# Designing a minibinder against a CopG family ribbon-helix-helix protein

A binder for a helical surface that mixes oily and charged side chains has to cover the hydrocarbon while leaving each charge with water or a suitable partner. The target here, a CopG family ribbon-helix-helix protein from the TACK group, posed this problem.

Target sequence: MGRYATASAKVRRELLDEARRLNINISELIRSALEDEVRKRRLMLLEERLRAKKAILEKIDVNDVVRLIREDREAR

The starting design was a minibinder of 86 residues in three helices: SMSKLMQAVWAAQKYVVAKADEIADEAKSEEEAKRKLDKLRKDLFKALDKLAKRFPEIPPEVIQFMRNRIEDILNQKFDYWKDENQ

Here is the predicted structure of the unmutated complex.
Amino acid sequence: MGRYATASAKVRRELLDEARRLNINISELIRSALEDEVRKRRLMLLEERLRAKKAILEKIDVNDVVRLIREDREAR
Amino acid sequence: SMSKLMQAVWAAQKYVVAKADEIADEAKSEEEAKRKLDKLRKDLFKALDKLAKRFPEIPPEVIQFMRNRIEDILNQKFDYWKDENQ
């Protein structure tokens, strides 16, 4: 098999019909959702491995981390 | 439930995906896509270096996890771009 594979799920016919009427890109939606779920599950596994360091994990401000990454990329 | 640090890593991943998507959507050639994704990678790694220095209490495993996720996201986006346009 090549680099890609097909995943499928049965859905209610009326849901599929409505998704098509709304011009939803079903393949992209499925891909994005699966990627997000895999990424979330990987992160949960990392957190479990770091459980002994839980106190450190709670001290860090989410907004500071995100802001620092964004500001460094878009520095003037 | 995720800790605040893991929430921040999640948000950073979403940011990387969004920027990679913007580059992929706008790129008109393989060279442009590679160049812009490589520049994004370098910028993000510099930001991670600064993050590690600013917050030395972040376990090194988290910093390495973020590096690995950046590599995976950007490599997969570039590969997908090539398959869709070549």
């Amino acid at each position: 098999m090549g680099r890609y594979a097909t995943a499928s799920a049965k859905v209610r016919r009326e849901l599929l019909d409505e998704a098509r009427r709304l011009n939803i890109n079903i393949s992209e939606l499925i891909r994005s959702a699966l990627e997000d779920e895999v990424r979330k599950r990987r992160l949960m596994l990392l957190e479990e491995r770091l459980r002994a360091k839980k106190a450190i994990l709670e001290k860090i401000d989410v907004n500071d981390v995100v802001r620092l990454i964004r500001e460094d990329r878009e520095a003037r | 439930s995720m800790s605040k640090l893991m929430q921040a890593v999640w948000a950073a991943q979403k940011y990387v995906v969004a920027k990679a998507d913007e580059i992929a959507d706008e790129a008109k050639s393989e060279e442009e896509a590679k160049r812009k994704l490589d520049k994004l990678r370098k910028d993000l790694f510099k930001a991670l270096d600064k993050l590690a220095k600013r917050f030395p209490e972040i376990p090194p495993e988290v910093i390495q996890f973020m590096r690995n996720r950046i590599e995976d996201i950007l490599n997969q986006k570039f590969d997908y771009w090539k398959d869709e346009n070549q």

Each variant was made from the best design so far, called the parent, and compared with it. All structures and outcomes were computed, and none was checked by experiment.

## Variant 1: K19V and Y80H

Swapping K19V in helix 1 and Y80H in helix 3 left predicted binding about the same, so the parent was kept. Valine rested against target R73, where lysine had brought a like charge, and histidine preserved tyrosine's hydrogen bond and packing with target R31. New contacts with target R76 also appeared, without a net benefit.

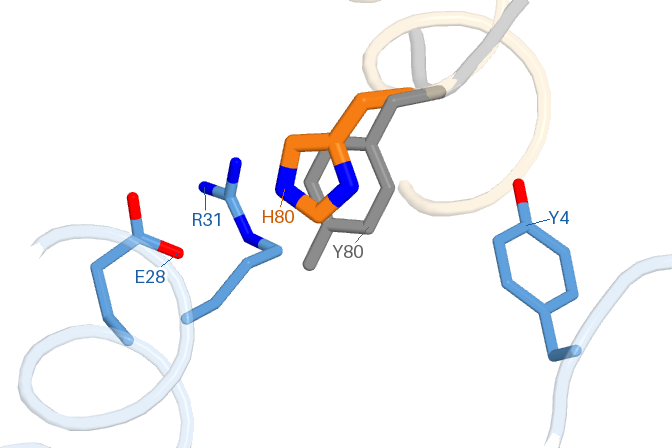
Y80H near target Y4, E28 and R31, with the old side chain gray, the new one orange and target residues blue. Dashes in these pictures mark polar contacts in a single prediction; the discussion ignores those that don't recur across predictions.

## Variant 2: M6F

M6F, in helix 1, made little difference to the modelled interaction and was not adopted. Methionine lay against target L43, L46 and E47, and phenylalanine additionally reached target L57. Either hydrophobic side chain apparently suited this patch.

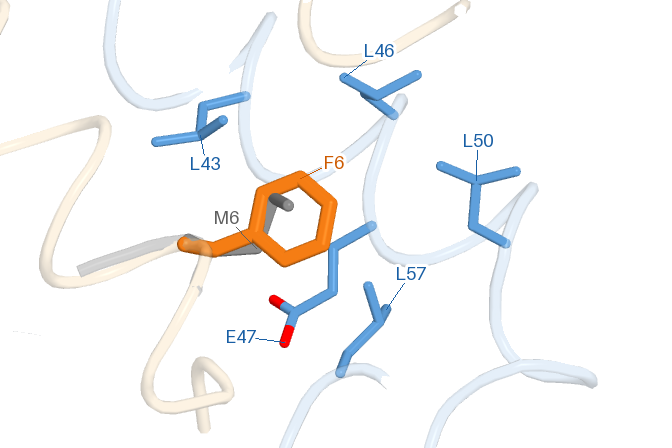
M6F with target L43, L46, E47, L50 and L57.

## Variant 3: D43R and D83Y

The variant carrying D43R and D83Y was predicted to bind more tightly and became the parent. In helix 2, arginine only grazed target D72 and R73, as aspartate had. In helix 3, tyrosine gave up aspartate's hydrogen bond to target Y4 but stayed against that residue, now joined by binder Y80. Aromatic packing may have helped, although neither swap was tested alone.

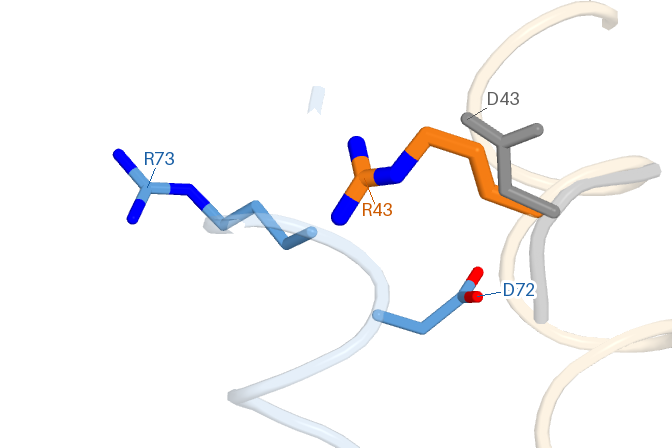
D43R beside target D72 and R73.

## Variant 4: A11V

With A11V in helix 1, predicted affinity hardly moved, and the parent stood. Valine turned alanine's glancing contact with target V66 into closer packing, which seemingly added little.

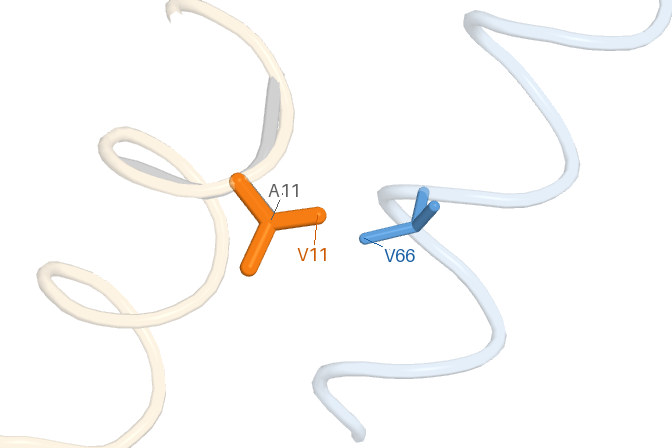
A11V beside target V66.

## Variant 5: Q7E, A47D and R54E

Together, Q7E, A47D and R54E weakened the modelled interaction and were discarded. Position 7 in helix 1 remained at the fringe of target V62. In helix 2, aspartate traded alanine's packing against target I69 and D72 for a salt bridge to target R73, while glutamate scarcely reached target L68, which arginine had covered. Losing cover over these hydrophobic residues may have outweighed the new charge pair.

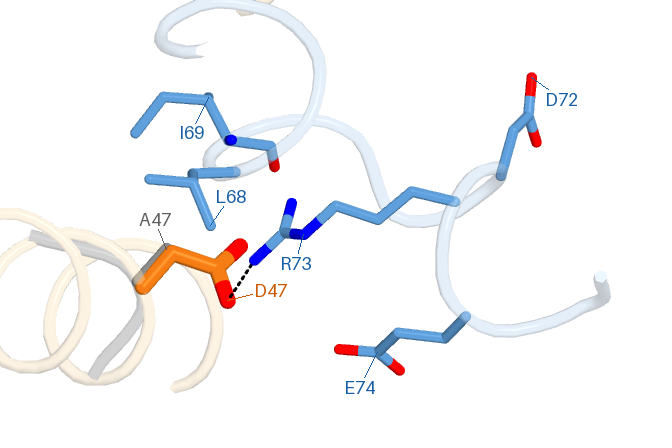
A47D among target L68, I69, D72, R73 and E74.

## Variant 6: V17K and R54A

The V17K and R54A variant was predicted to bind more weakly and was set aside. In helix 1, lysine formed a hydrogen bond to target S32, whereas valine had merely brushed target R39. Alanine at 54 lost arginine's contact with target L68, and binder F55 and Y15 lost their packing against target L68 and I69, respectively. Reduced hydrophobic cover was again a plausible cause.

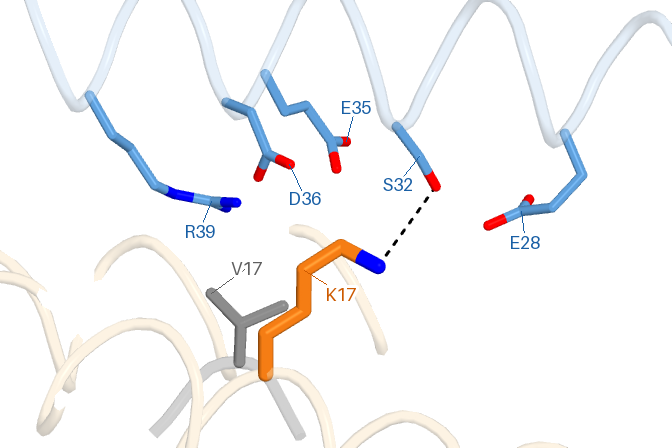
V17K with target E28, S32, E35, D36 and R39.

## Variant 7: V9I and F65T

Combining V9I and F65T made the modelled interaction weaker, so neither was kept. Isoleucine in helix 1 met target L43 just as valine had. In helix 3, phenylalanine had spanned target R42, L43 and L46, of which the small, polar threonine reached only L46. Loss of the ring was the likelier explanation, though the swaps were not separated.

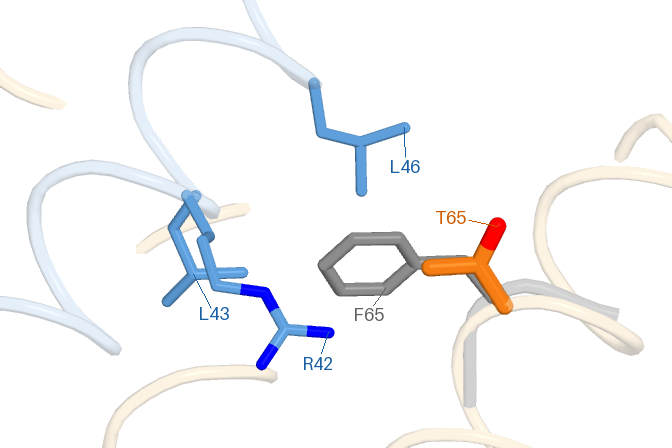
F65T facing target R42, L43 and L46.

## Variant 8: R69E

R69E, in helix 3, made the modelled interaction stronger and was carried forward. The binder's arginine had lain against target R42, placing positive charges together. Glutamate formed a salt bridge there instead, and binder Q76 gained a hydrogen bond to target R39. Turning repulsion into attraction probably accounted for the gain.

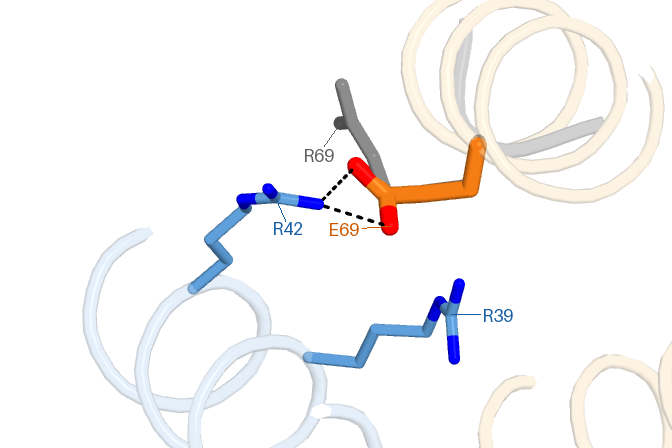
R69E near target R39 and R42.

## Variant 9: D72E

The binder swap D72E, in helix 3, left predicted binding essentially unchanged, and the parent was retained. Both acids formed a salt bridge with target R42, suggesting that the extra methylene group mattered little.

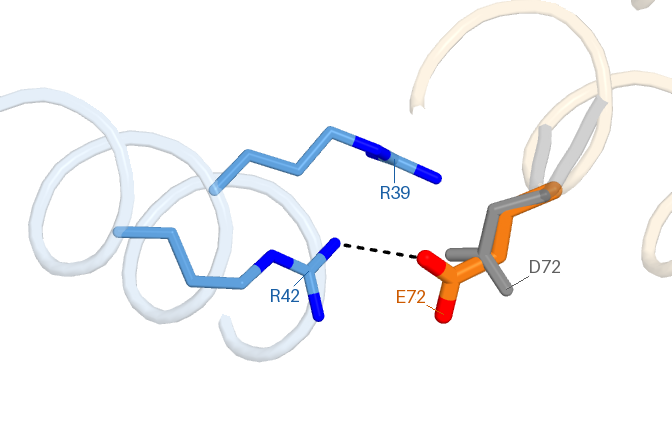
Binder D72E near target R39 and R42.

## Variant 10: W10E, K14N and R43V

With W10E, K14N and R43V, the design was predicted to bind more weakly and was dropped. In helix 1, tryptophan had stretched across target D36, R39, K40 and L43, whereas glutamate only skimmed K40 and L43. Asparagine lost lysine's salt bridge to target D36. Valine in helix 2 gained packing against target D72, R73 and R76, apparently too little to offset the losses.

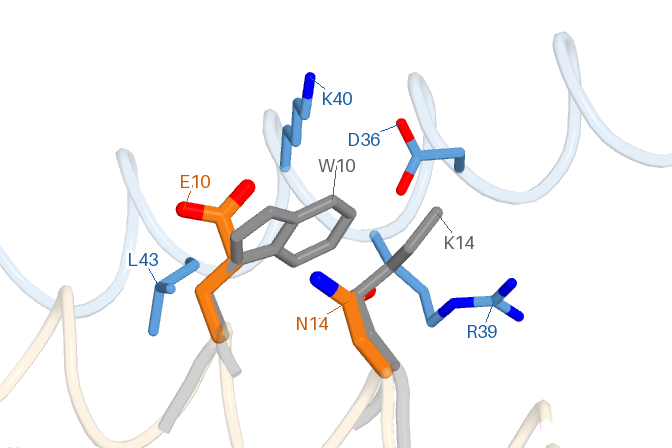
W10E and K14N with target D36, R39, K40 and L43.

## Variant 11: E31K

E31K, in helix 2, had no appreciable effect on predicted affinity and was not kept. Neither side chain made lasting contact with the target, which probably explained the tolerance for a reversed charge.

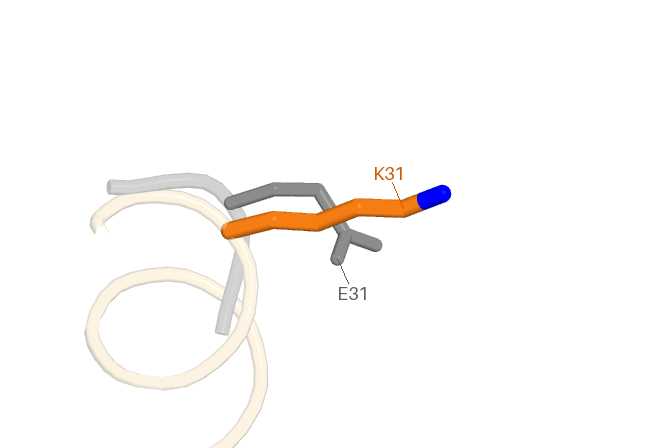
E31K, with no target residue close enough to draw.

## Variant 12: F55N, I70F and D72E

Introducing F55N, I70F and D72E strengthened the modelled interaction, and all three entered the parent. In the loop after helix 2, asparagine exchanged phenylalanine's packing against target I60, D64 and L68 for a hydrogen bond to D64. In helix 3, phenylalanine reached target I69, where isoleucine had made no persistent contact, and glutamate maintained the salt bridge to target R42. Since D72E alone had been neutral, the new ring contact, the hydrogen bond or both probably contributed.

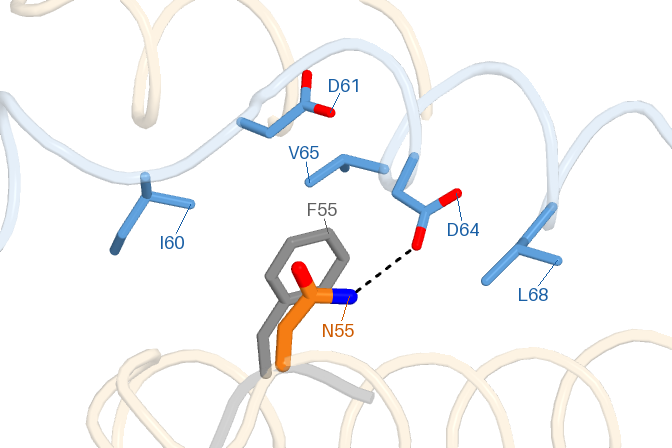
F55N among target I60, D61, D64, V65 and L68.

## Variant 13: E31K

On the new parent, E31K again left the modelled interaction about as strong and was passed over. Binder position 31 still did not engage the target with either charge.

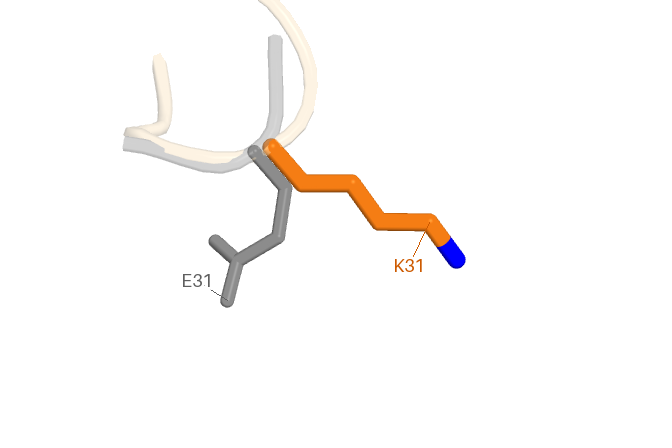
E31K, without any target residue in drawing range.

## Variant 14: K34R

The K34R variant was predicted to bind about as tightly as the parent, which stayed in place. This helix 2 swap conserved a positive charge, and neither residue had a regular partner on the target.

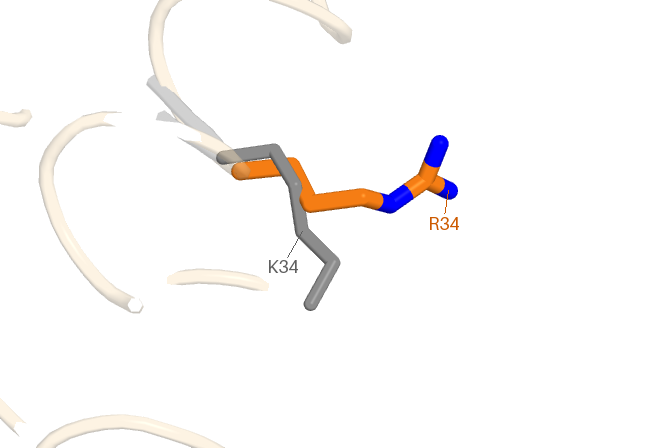
K34R, with no target residue near enough to show.

## Variant 15: F70V

After F70V in helix 3, predicted binding was weaker, so phenylalanine stayed. Valine lost the contact with target I69, and the hydrogen bond from binder Q76 to target R39 also disappeared. Neither valine nor the original isoleucine engaged the target, suggesting that this position needed the ring's reach as well as hydrophobicity.

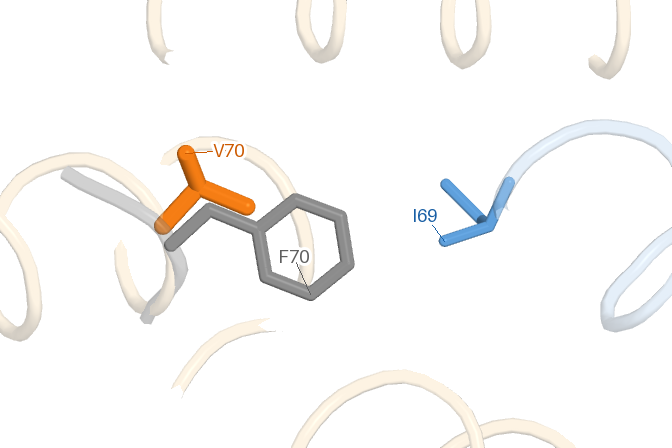
F70V beside target I69.

## Variant 16: L44M

L44M, in helix 2, weakened the modelled interaction and was rejected. Leucine sat against target I69, and methionine kept that contact while adding target D72. The contacts did not explain the result, although ordering a more flexible side chain may have carried a cost.

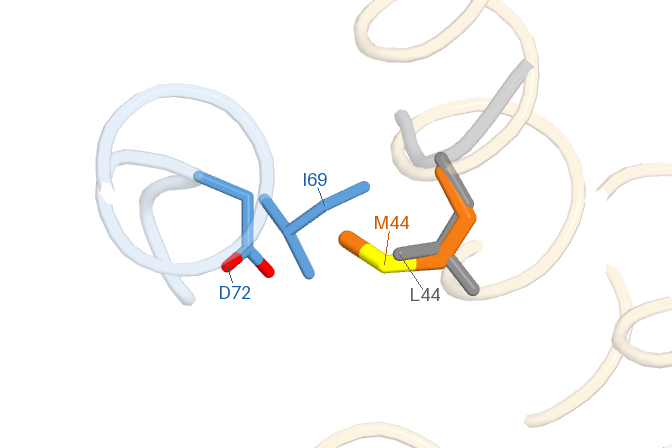
L44M with target I69 and D72.

## Variant 17: L51M, E69M and E72M

The combination of L51M, E69M and E72M was predicted to bind more weakly and went no further. In helix 2, residue 51 kept target V65 and L68 but shifted from target D64 to I69. In helix 3, both methionines lay against target R42, with M69 also meeting target R39, but neither could replace the glutamates' salt bridges. Lost charge pairing was a likely cause, though L51M may have contributed.

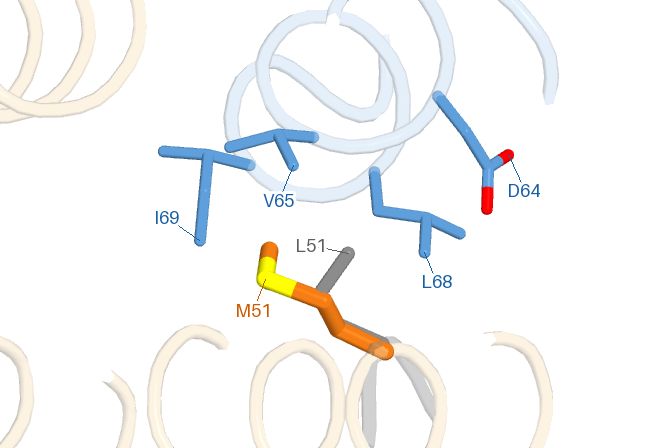
L51M among target D64, V65, L68 and I69.

## Variant 18: E31K, E71L and E84K

Swapping E31K in helix 2 with E71L and E84K in helix 3 left predicted affinity much the same, and the parent was kept. None of these positions consistently touched the target before or after. Elsewhere, binder K77 gained a salt bridge to target E35, while some packing against target L50 and D72 was lost.

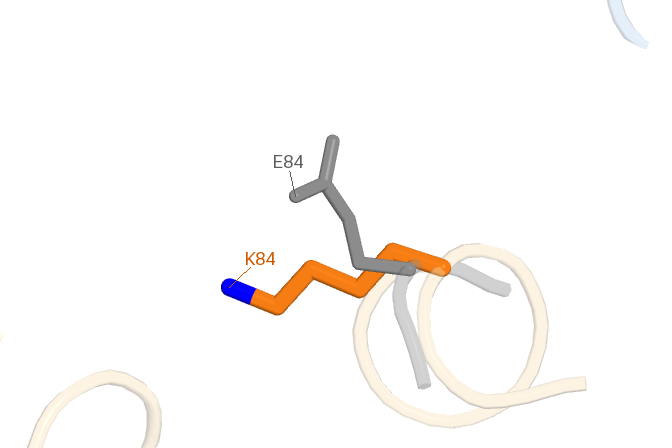
E84K, with no target residue close enough to appear.

## The final design

The best design was variant 12, which carried D43R, F55N, R69E, I70F, D72E and D83Y. It was predicted to bind far more tightly than the starting design, and its interface was modelled with confidence.

Final sequence: SMSKLMQAVWAAQKYVVAKADEIADEAKSEEEAKRKLDKLRKRLFKALDKLAKRNPEIPPEVIQFMRNEFEEILNQKFDYWKYENQ

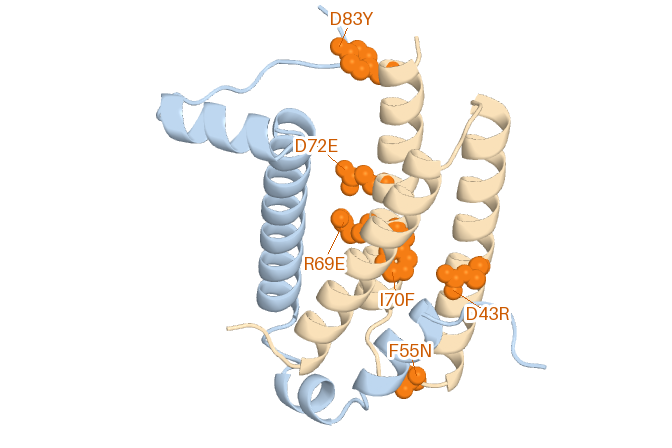
The whole final complex, with the target pale blue, the binder pale orange and side chains that differ from the start as orange spheres.

## What the predictions favored

The predictions favored hydrophobic cover over two stretches of the target. Around target L43 and L46, this came from binder M6, V9, W10 and F65, with phenylalanine also tolerated at 6. Around target V65, L68 and I69, it came from binder Y15, L44, A47, L48, L51, the long side chain of R54, and F70. Single swaps supported phenylalanine over valine at 70 and leucine over methionine at 44, whereas support for large aromatic residues at 10 and 65 came only from combined swaps.

Among polar contacts, the clearest preference was for an acid at binder position 69, facing target R42, with either aspartate or glutamate alongside it at 72. The favored design also paired binder K14 with target D36, binder N55 with target D64 and binder Y83 with target Y4, though their separate contributions were unresolved.

The changes to avoid, on this evidence, were placing a positive charge against target R42, removing its acidic partners, and putting short or acidic side chains where the binder covered hydrophobic residues. Swaps at binder positions 31, 34, 71 and 84, which lacked stable target contacts, offered little, and an added contact did not by itself ensure tighter predicted binding.